Scientist: The target is a contact-dependent growth inhibition system immunity protein from Nocardiopsaceae: METPEEKYKNLSYLFNCYLHQDWTIEGENLSEVFDSSQALQNLSGGIQREAETLLAEEYDNQFLDDIFFGQWGAGYEPEADGLDDWQHVLKEIVRYCDRYTEVE

The starting nanobody, numbered sequentially, is: QVQLQESGGGLVQAGGSLRLSCAASGSISGILAMGWYRQAPGKQRELLASIMRNGSTVYADSVKDRFTISRDNAKNTVYLQINSLKPEDTAVYYCNSLVALSRYSREDYWGQGTQVTVSS

In silico complex, binder last:
Amino acid sequence: METPEEKYKNLSYLFNCYLHQDWTIEGENLSEVFDSSQALQNLSGGIQREAETLLAEEYDNQFLDDIFFGQWGAGYEPEADGLDDWQHVLKEIVRYCDRYTEVE
Amino acid sequence: QVQLQESGGGLVQAGGSLRLSCAASGSISGILAMGWYRQAPGKQRELLASIMRNGSTVYADSVKDRFTISRDNAKNTVYLQINSLKPEDTAVYYCNSLVALSRYSREDYWGQGTQVTVSS
């Protein structure tokens, strides 16, 4: 049985290391945080795939809240980018990662 | 303040392997993650692999099948095993630690780098 931490390591890295309680030091919104970090840009392929996988699970909002706020300690909230919920945040993460995904 | 001491670089033939080591000392209680980057001449420094405090690892797609990061908690040392080396892997390899200085700030600390040169 895999925990969210074991299954979603790249997302966990994003939230534990960059979107913690005072995440606005990194930028004012999600795209600025990505643009400011070479590490996140280099991990964008893994982050994107995990966001897509998590979206495909179709968890309800409470379950996603427990992961992001509870397990990963997110300081970032969907409202910071004018988004309704974590499902929409994950979709935006997928979109932002397109900027940095390498041609295979 | 964190000090990072790297070792293990050198000259290797294509297809070969190296194991890089990085020992952390000083004020290490705030380390969130330790990792390896590289920088080739004229290119930006790029993240290769990182290991978080809880033991979880992340890898850049370009290296995830060839490189393995690991840690010895008792020695505060991380290792990067780099296999199936190609001339394109030639670069200075840097150890990094990401440190929480407070709940509101963090800082990257860097080693001096170790040269890896892969000959064809």
């Amino acid at each position: 049985m895999e925990t969210p931490e074991e299954k979603y390591k790249n997302l966990s890295y994003l939230f534990n290391c960059y979107l913690h309680q005072d995440w606005t030091i990194e930028g004012e919104n999600l795209s600025e945080v990505f643009d400011s970090s070479q590490a996140l840009q280099n991990l964008s392929g893994g982050i994107q795939r995990e966001a897509e996988t998590l979206l495909a699970e179709e968890y309800d909002n409470q379950f996603l809240d427990d992961i992001f706020f509870g397990q990963w300690g997110a300081g970032y909230e969907p409202e910071a980018d004018g988004l309704d919920d974590w499902q929409h945040v994950l979709k935006e993460i997928v979109r932002y990662c397109d900027r940095y995904t390498e041609v295979e | 303040q964190v000090q990072l001491q790297e070792s293990g670089g050198g000259l290797v033939q294509a297809g070969g392997s190296l194991r890089l080591s990085c020992a952390a000392s000083g004020s290490i209680s705030g380390i969130l993650a330790m990792g390896w980057y590289r920088q080739a001449p004229g290119k930006q420094r790029e993240l290769l692999a990182s290991i978080m405090r809880n033991g979880s690892t992340v890898y850049a797609d370009s290296v995830k099948d060839r490189f393995t990061i690991s840690r010895d908690n008792a020695k505060n040392t991380v290792y990067l095993q780099i296999n199936s080396l190609k001339p394109e892997d030639t670069a200075v390899y840097y150890c990094n630690s990401l440190v929480a200085l407070s709940r509101y700030s963090r800082e990257d600390y860097w080693g001096q780098g170790t040269q890896v040169t892969v000959s064809s």

Colleague: All the structures and outcomes here are computed predictions, not measurements.

Scientist: What does A33L+N54S do to the nanobody?

Colleague: Predicted affinity falls sharply. In the parent, CDR1's Ala33 grazes the target's Tyr13 and Cys17, while CDR2's Asn54 hydrogen-bonds to the target's Glu5. The mutant has no reliable pose. Leucine may crowd the interface, but either edit could be responsible.

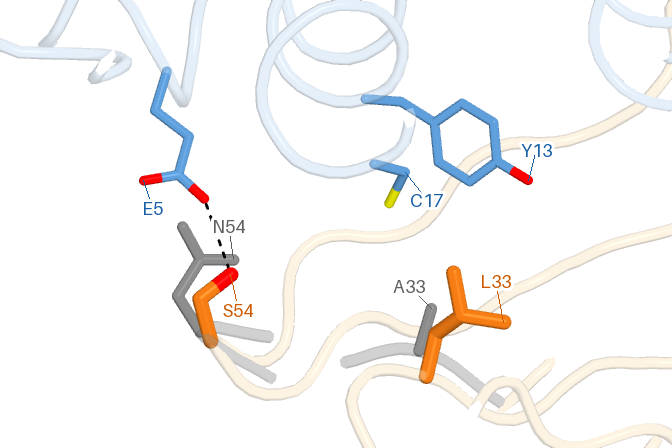
A33L+N54S near target Glu5, Tyr13 and Cys17, with old side chains gray, new ones orange and target residues blue. The close-ups each come from a single predicted structure, whose polar contacts are dashed; the text follows the consensus of the predictions, so the two can differ.

Scientist: And S50Y+R106M?

Colleague: A large predicted loss. Ser50 in CDR2 lightly touches the target's Tyr13, and Arg106 in CDR3 forms a salt bridge with its Glu26. The edits add bulk and remove a charge, but with the mutant's placement uncertain, neither can be singled out.

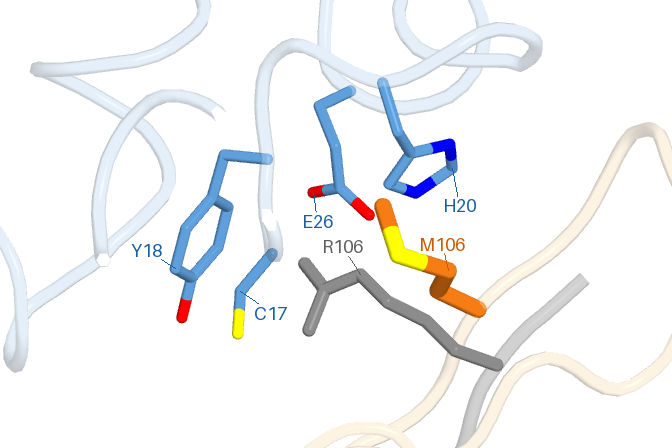
R106M with target Cys17, Tyr18, His20 and Glu26.

Scientist: What about A33I+M52F?

Colleague: Predicted binding is greatly reduced. Met52 in CDR2 rests against the target's Tyr13, which Ala33 also brushes. Two bulkier side chains may not fit around that ring, though no dependable pose emerges to show it.

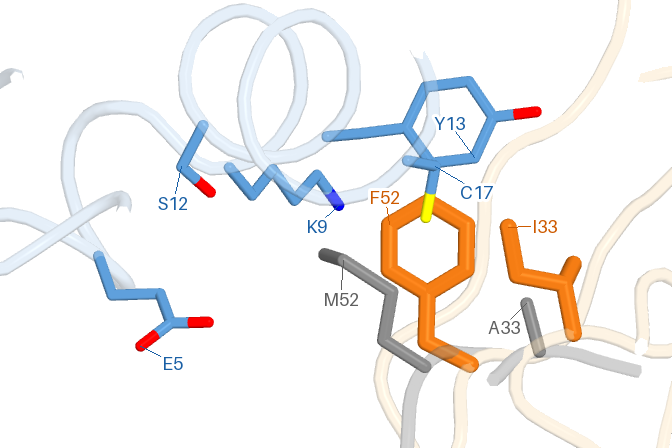
A33I+M52F with target Ser12, Tyr13 and Cys17.

Scientist: How does V58G+L98F fare?

Colleague: It is predicted to destabilize the complex severely. CDR2's Val58 nestles among the target's Lys9, Asn10, Tyr13 and Leu43, and CDR3's Leu98 lies against its Cys17. Glycine removes one side chain and phenylalanine enlarges the other, and the mutant cannot be placed with confidence.

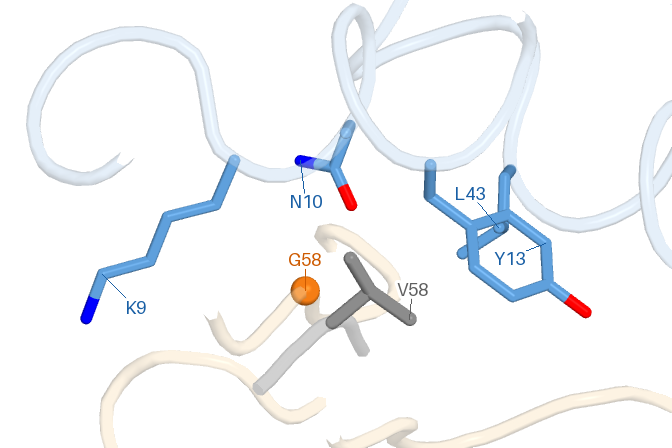
V58G with target Lys9, Asn10, Tyr13 and Leu43.

Scientist: What happens with N54S alone?

Colleague: Predicted affinity rises. Serine keeps the hydrogen bond to the target's Glu5, and the binder's Ser56 now packs against that glutamate too. The shorter side chain may let the loop settle closer. This also points to A33L as the problem in the first mutant. N54S joins the parent.

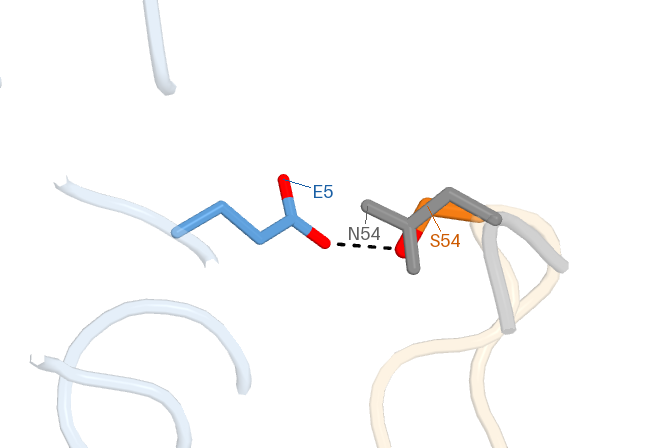
N54S with target Glu5.

Scientist: On that parent, what about S56K+T57N in CDR2?

Colleague: Predicted affinity is lower. Lys56 replaces serine's hydrogen bond to the target's Glu5 with a salt bridge, and Asn57 hydrogen-bonds to its Lys9, which threonine only skimmed. However, Ser54 loses its bond to Glu5, and the new polar contacts may not make up for that.

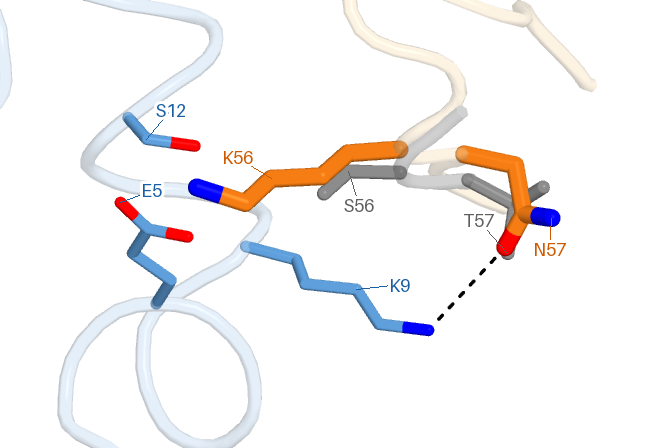
S56K+T57N with target Glu5, Lys9 and Ser12.

Scientist: And S50M?

Colleague: That gives a predicted loss. Methionine packs against the target's Tyr13, where serine made only slight contact. The added contact doesn't explain the result, though space beside the ring may be limited.

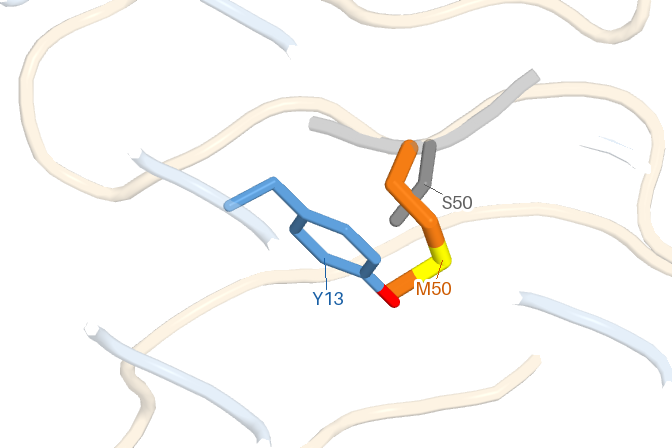
S50M with target Tyr13.

Scientist: What does R103I do in CDR3?

Colleague: Predicted binding is essentially unchanged. Arginine and isoleucine both just brush the target's Asp22, so the positive charge seems to contribute little. The parent keeps Arg103.

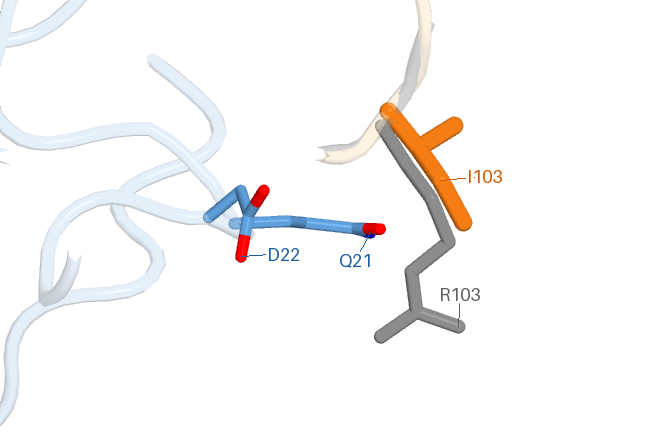
R103I with target Gln21 and Asp22.

Scientist: How about M52E+S56R?

Colleague: Predicted affinity drops steeply. In the parent, Met52 lies against the target's Ser12 and Tyr13, and Ser56 bonds to its Glu5. The mutant has no trustworthy pose. Burying glutamate in methionine's place could be costly, but the arginine may contribute too.

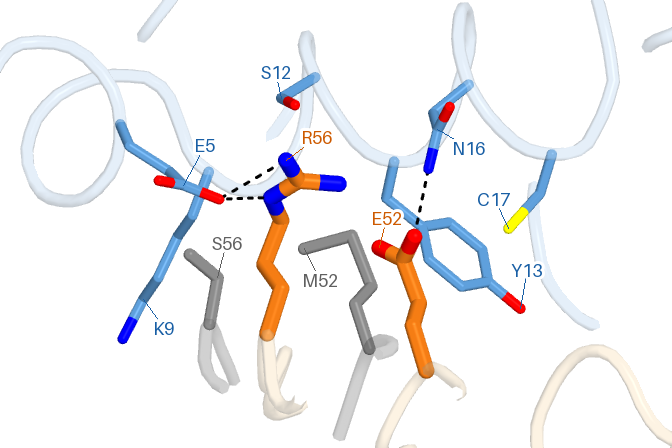
M52E+S56R with target Glu5, Ser12 and Tyr13.

Scientist: And V58S+Y104F?

Colleague: The predicted loss is large, and the pose becomes uncertain. CDR3's Tyr104 only skims the target's Asp22 and Ile25, whereas Val58 sits snugly by its Tyr13 and Leu43. I suspect the small, polar serine more than the missing tyrosine hydroxyl, though this pair cannot separate them.

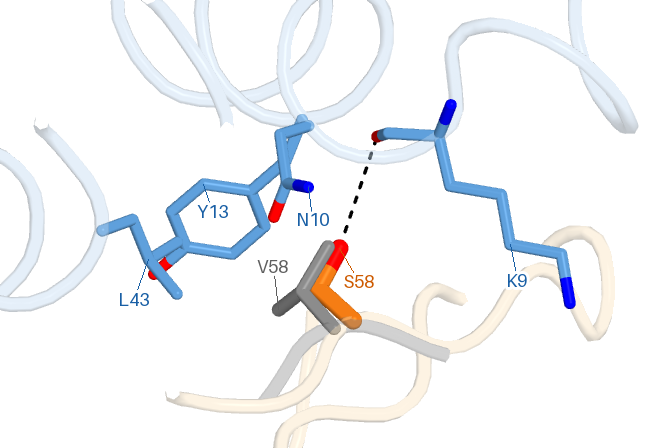
V58S with target Lys9, Asn10, Tyr13 and Leu43.

Scientist: What about V58M by itself?

Colleague: Predicted affinity is far lower. Valine's packing against the target's Lys9, Asn10, Tyr13 and Leu43 gives way to no clear pose. Methionine is also nonpolar, so the site probably needs valine's compact, branched shape.

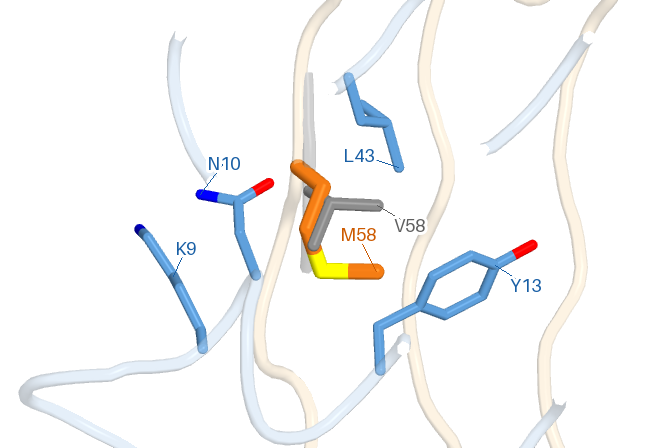
V58M with target Lys9, Asn10, Tyr13 and Leu43.

Scientist: What comes of L32N+R106S?

Colleague: Predicted affinity holds about level. In CDR1, Asn32 loses leucine's faint contact with the target's Cys17. Ser106 gives up the salt bridge and only grazes Glu26, while the binder's Ser50 now packs against the target's Tyr13. The bridge looks dispensable, unless other changes offset its loss. The parent stays as it is.

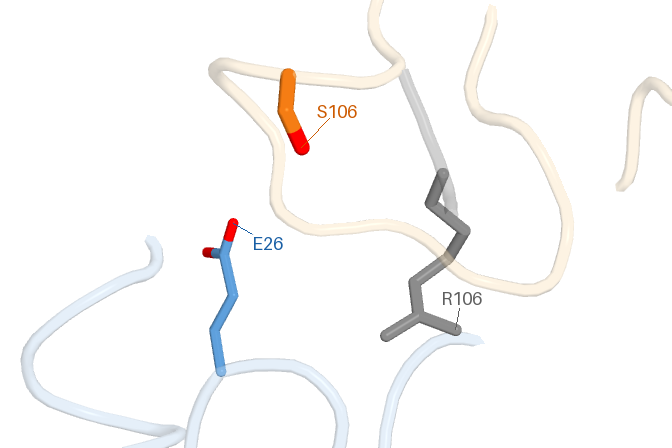
R106S with target Glu26, the old binder laid onto the new pose.

Scientist: And L32I+R106P at the same positions?

Colleague: Predicted binding is improved. Ile32 packs against the target's Cys17, which leucine hardly reached, and Pro106 trades the Glu26 salt bridge for packing against the target's His20. Close nonpolar contact may suit this region, and proline may stiffen CDR3, but the credit can't be divided. Both edits enter the parent.

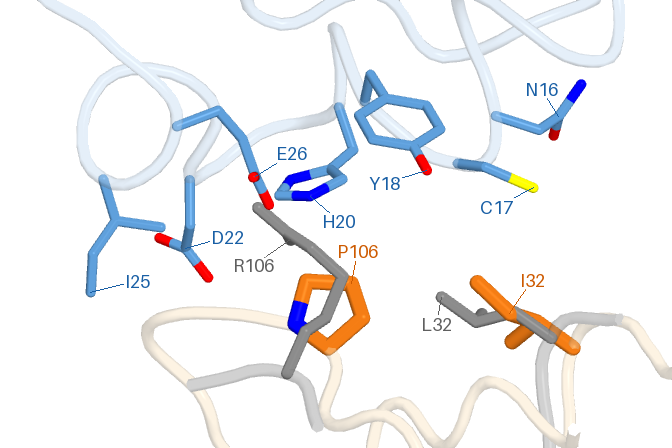
L32I+R106P with target Cys17, His20 and Glu26.

Scientist: What does S50P do from there?

Colleague: It is predicted to destabilize the complex greatly. Proline packs against the target's Tyr13, as serine does in this parent, but the binder's Val58 loses contact with Asn10 and Tyr13. Proline lacks a backbone amide hydrogen and may distort the strand that helps position Val58.

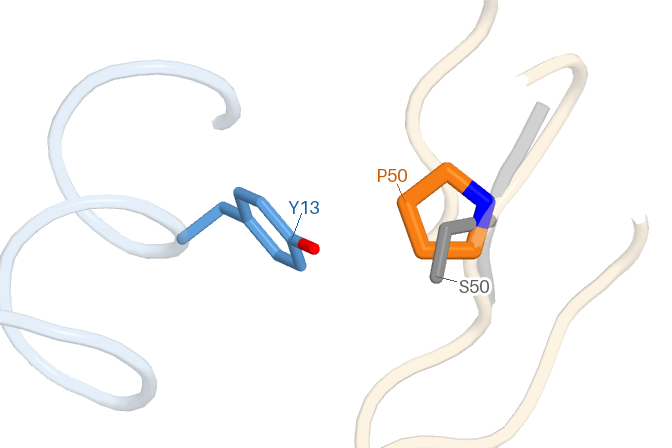
S50P with target Tyr13.

Scientist: And V58G on its own?

Colleague: Predicted affinity plunges. No side chain remains to fill the space among the target's Lys9, Asn10, Tyr13 and Leu43, and no convincing pose is found. This edit could have been enough to account for the earlier V58G+L98F result.

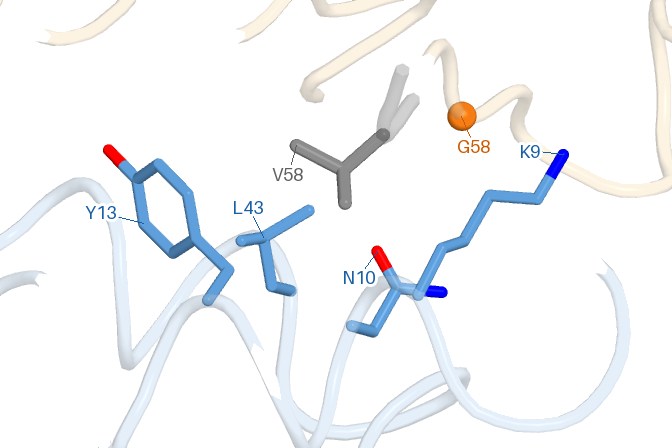
V58G with target Lys9, Asn10, Tyr13 and Leu43.

Scientist: How does S56R+T57I turn out?

Colleague: As a large predicted loss. Arg56 still lies against the target's Glu5, and Ile57, like threonine, only skims its Lys9. The binder's Met52 and Leu98 gain packing against the target's Cys17 and Tyr18, respectively, but Ser54 again loses its bond to Glu5. A long, positive side chain at 56 may disturb that bond, though it never appears without a second edit.

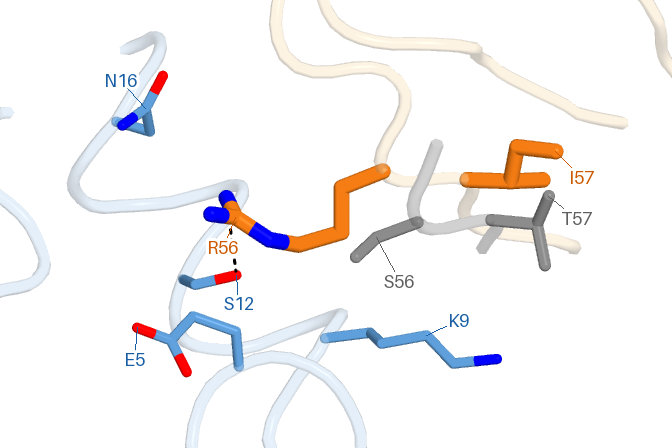
S56R+T57I with target Glu5, Lys9, Ser12 and Asn16.

Scientist: What about S56I+Y104P?

Colleague: There is a predicted gain. Ile56 extends serine's packing on the target's Glu5 to Glu6 and Lys9, plausibly against their nonpolar stems, and Ser54 keeps its hydrogen bond. Pro104 gives up tyrosine's light contact with Asp22 and Ile25, but might help by shaping CDR3, so neither edit gets sole credit. Both are kept.

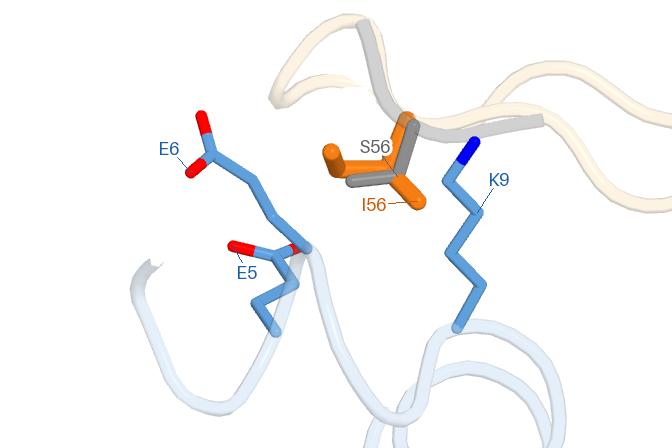
S56I with target Glu5, Glu6 and Lys9.

Scientist: Which design comes out best overall?

Colleague: That last mutant, carrying L32I+N54S+S56I+Y104P+R106P. Its interface is confidently modelled, and its predicted affinity is far above the starting nanobody's.

Its sequence is: QVQLQESGGGLVQAGGSLRLSCAASGSISGIIAMGWYRQAPGKQRELLASIMRSGITVYADSVKDRFTISRDNAKNTVYLQINSLKPEDTAVYYCNSLVALSRPSPEDYWGQGTQVTVSS

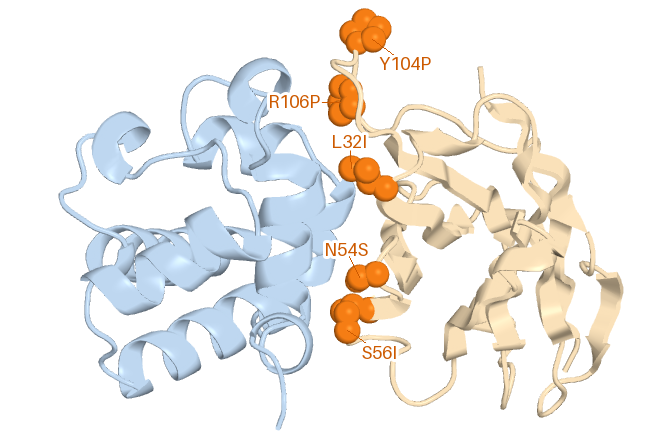
The final complex, with the target pale blue, the binder pale orange and side chains that differ from the start as orange spheres.

Scientist: So what does this target want from a binder?

Colleague: The predictions favor closely fitted, mostly nonpolar packing along the target's helical surface from Glu5 to Cys17. The binder's Val58 is the clearest requirement, since neither glycine nor methionine can replace it. Around the target's Tyr13, they favor small Ser50 and flexible Met52, and against its Cys17, nonpolar Ile32 and Leu98. Near its Glu5, they favor a short hydrogen-bonding serine at 54 and an uncharged, branched isoleucine at 56.

In the framework, Leu47 packs against the target's Ala39, Asn42 and Leu43 and makes a backbone hydrogen bond to Asn42. Asp61 pairs with the target's Arg49, with the like-charged Lys64 nearby, but none of these three binder positions is varied. CDR3 looks more permissive at 103, 104 and 106, and accepts proline at the last two.

The predictions argue against bulk or proline at 50 and, less firmly because the edits come in pairs, against larger residues at 33, phenylalanine or glutamate at 52, and lysine or arginine at 56. They favor preserving the fit around Tyr13 and the hydrogen bond to Glu5 over adding salt bridges.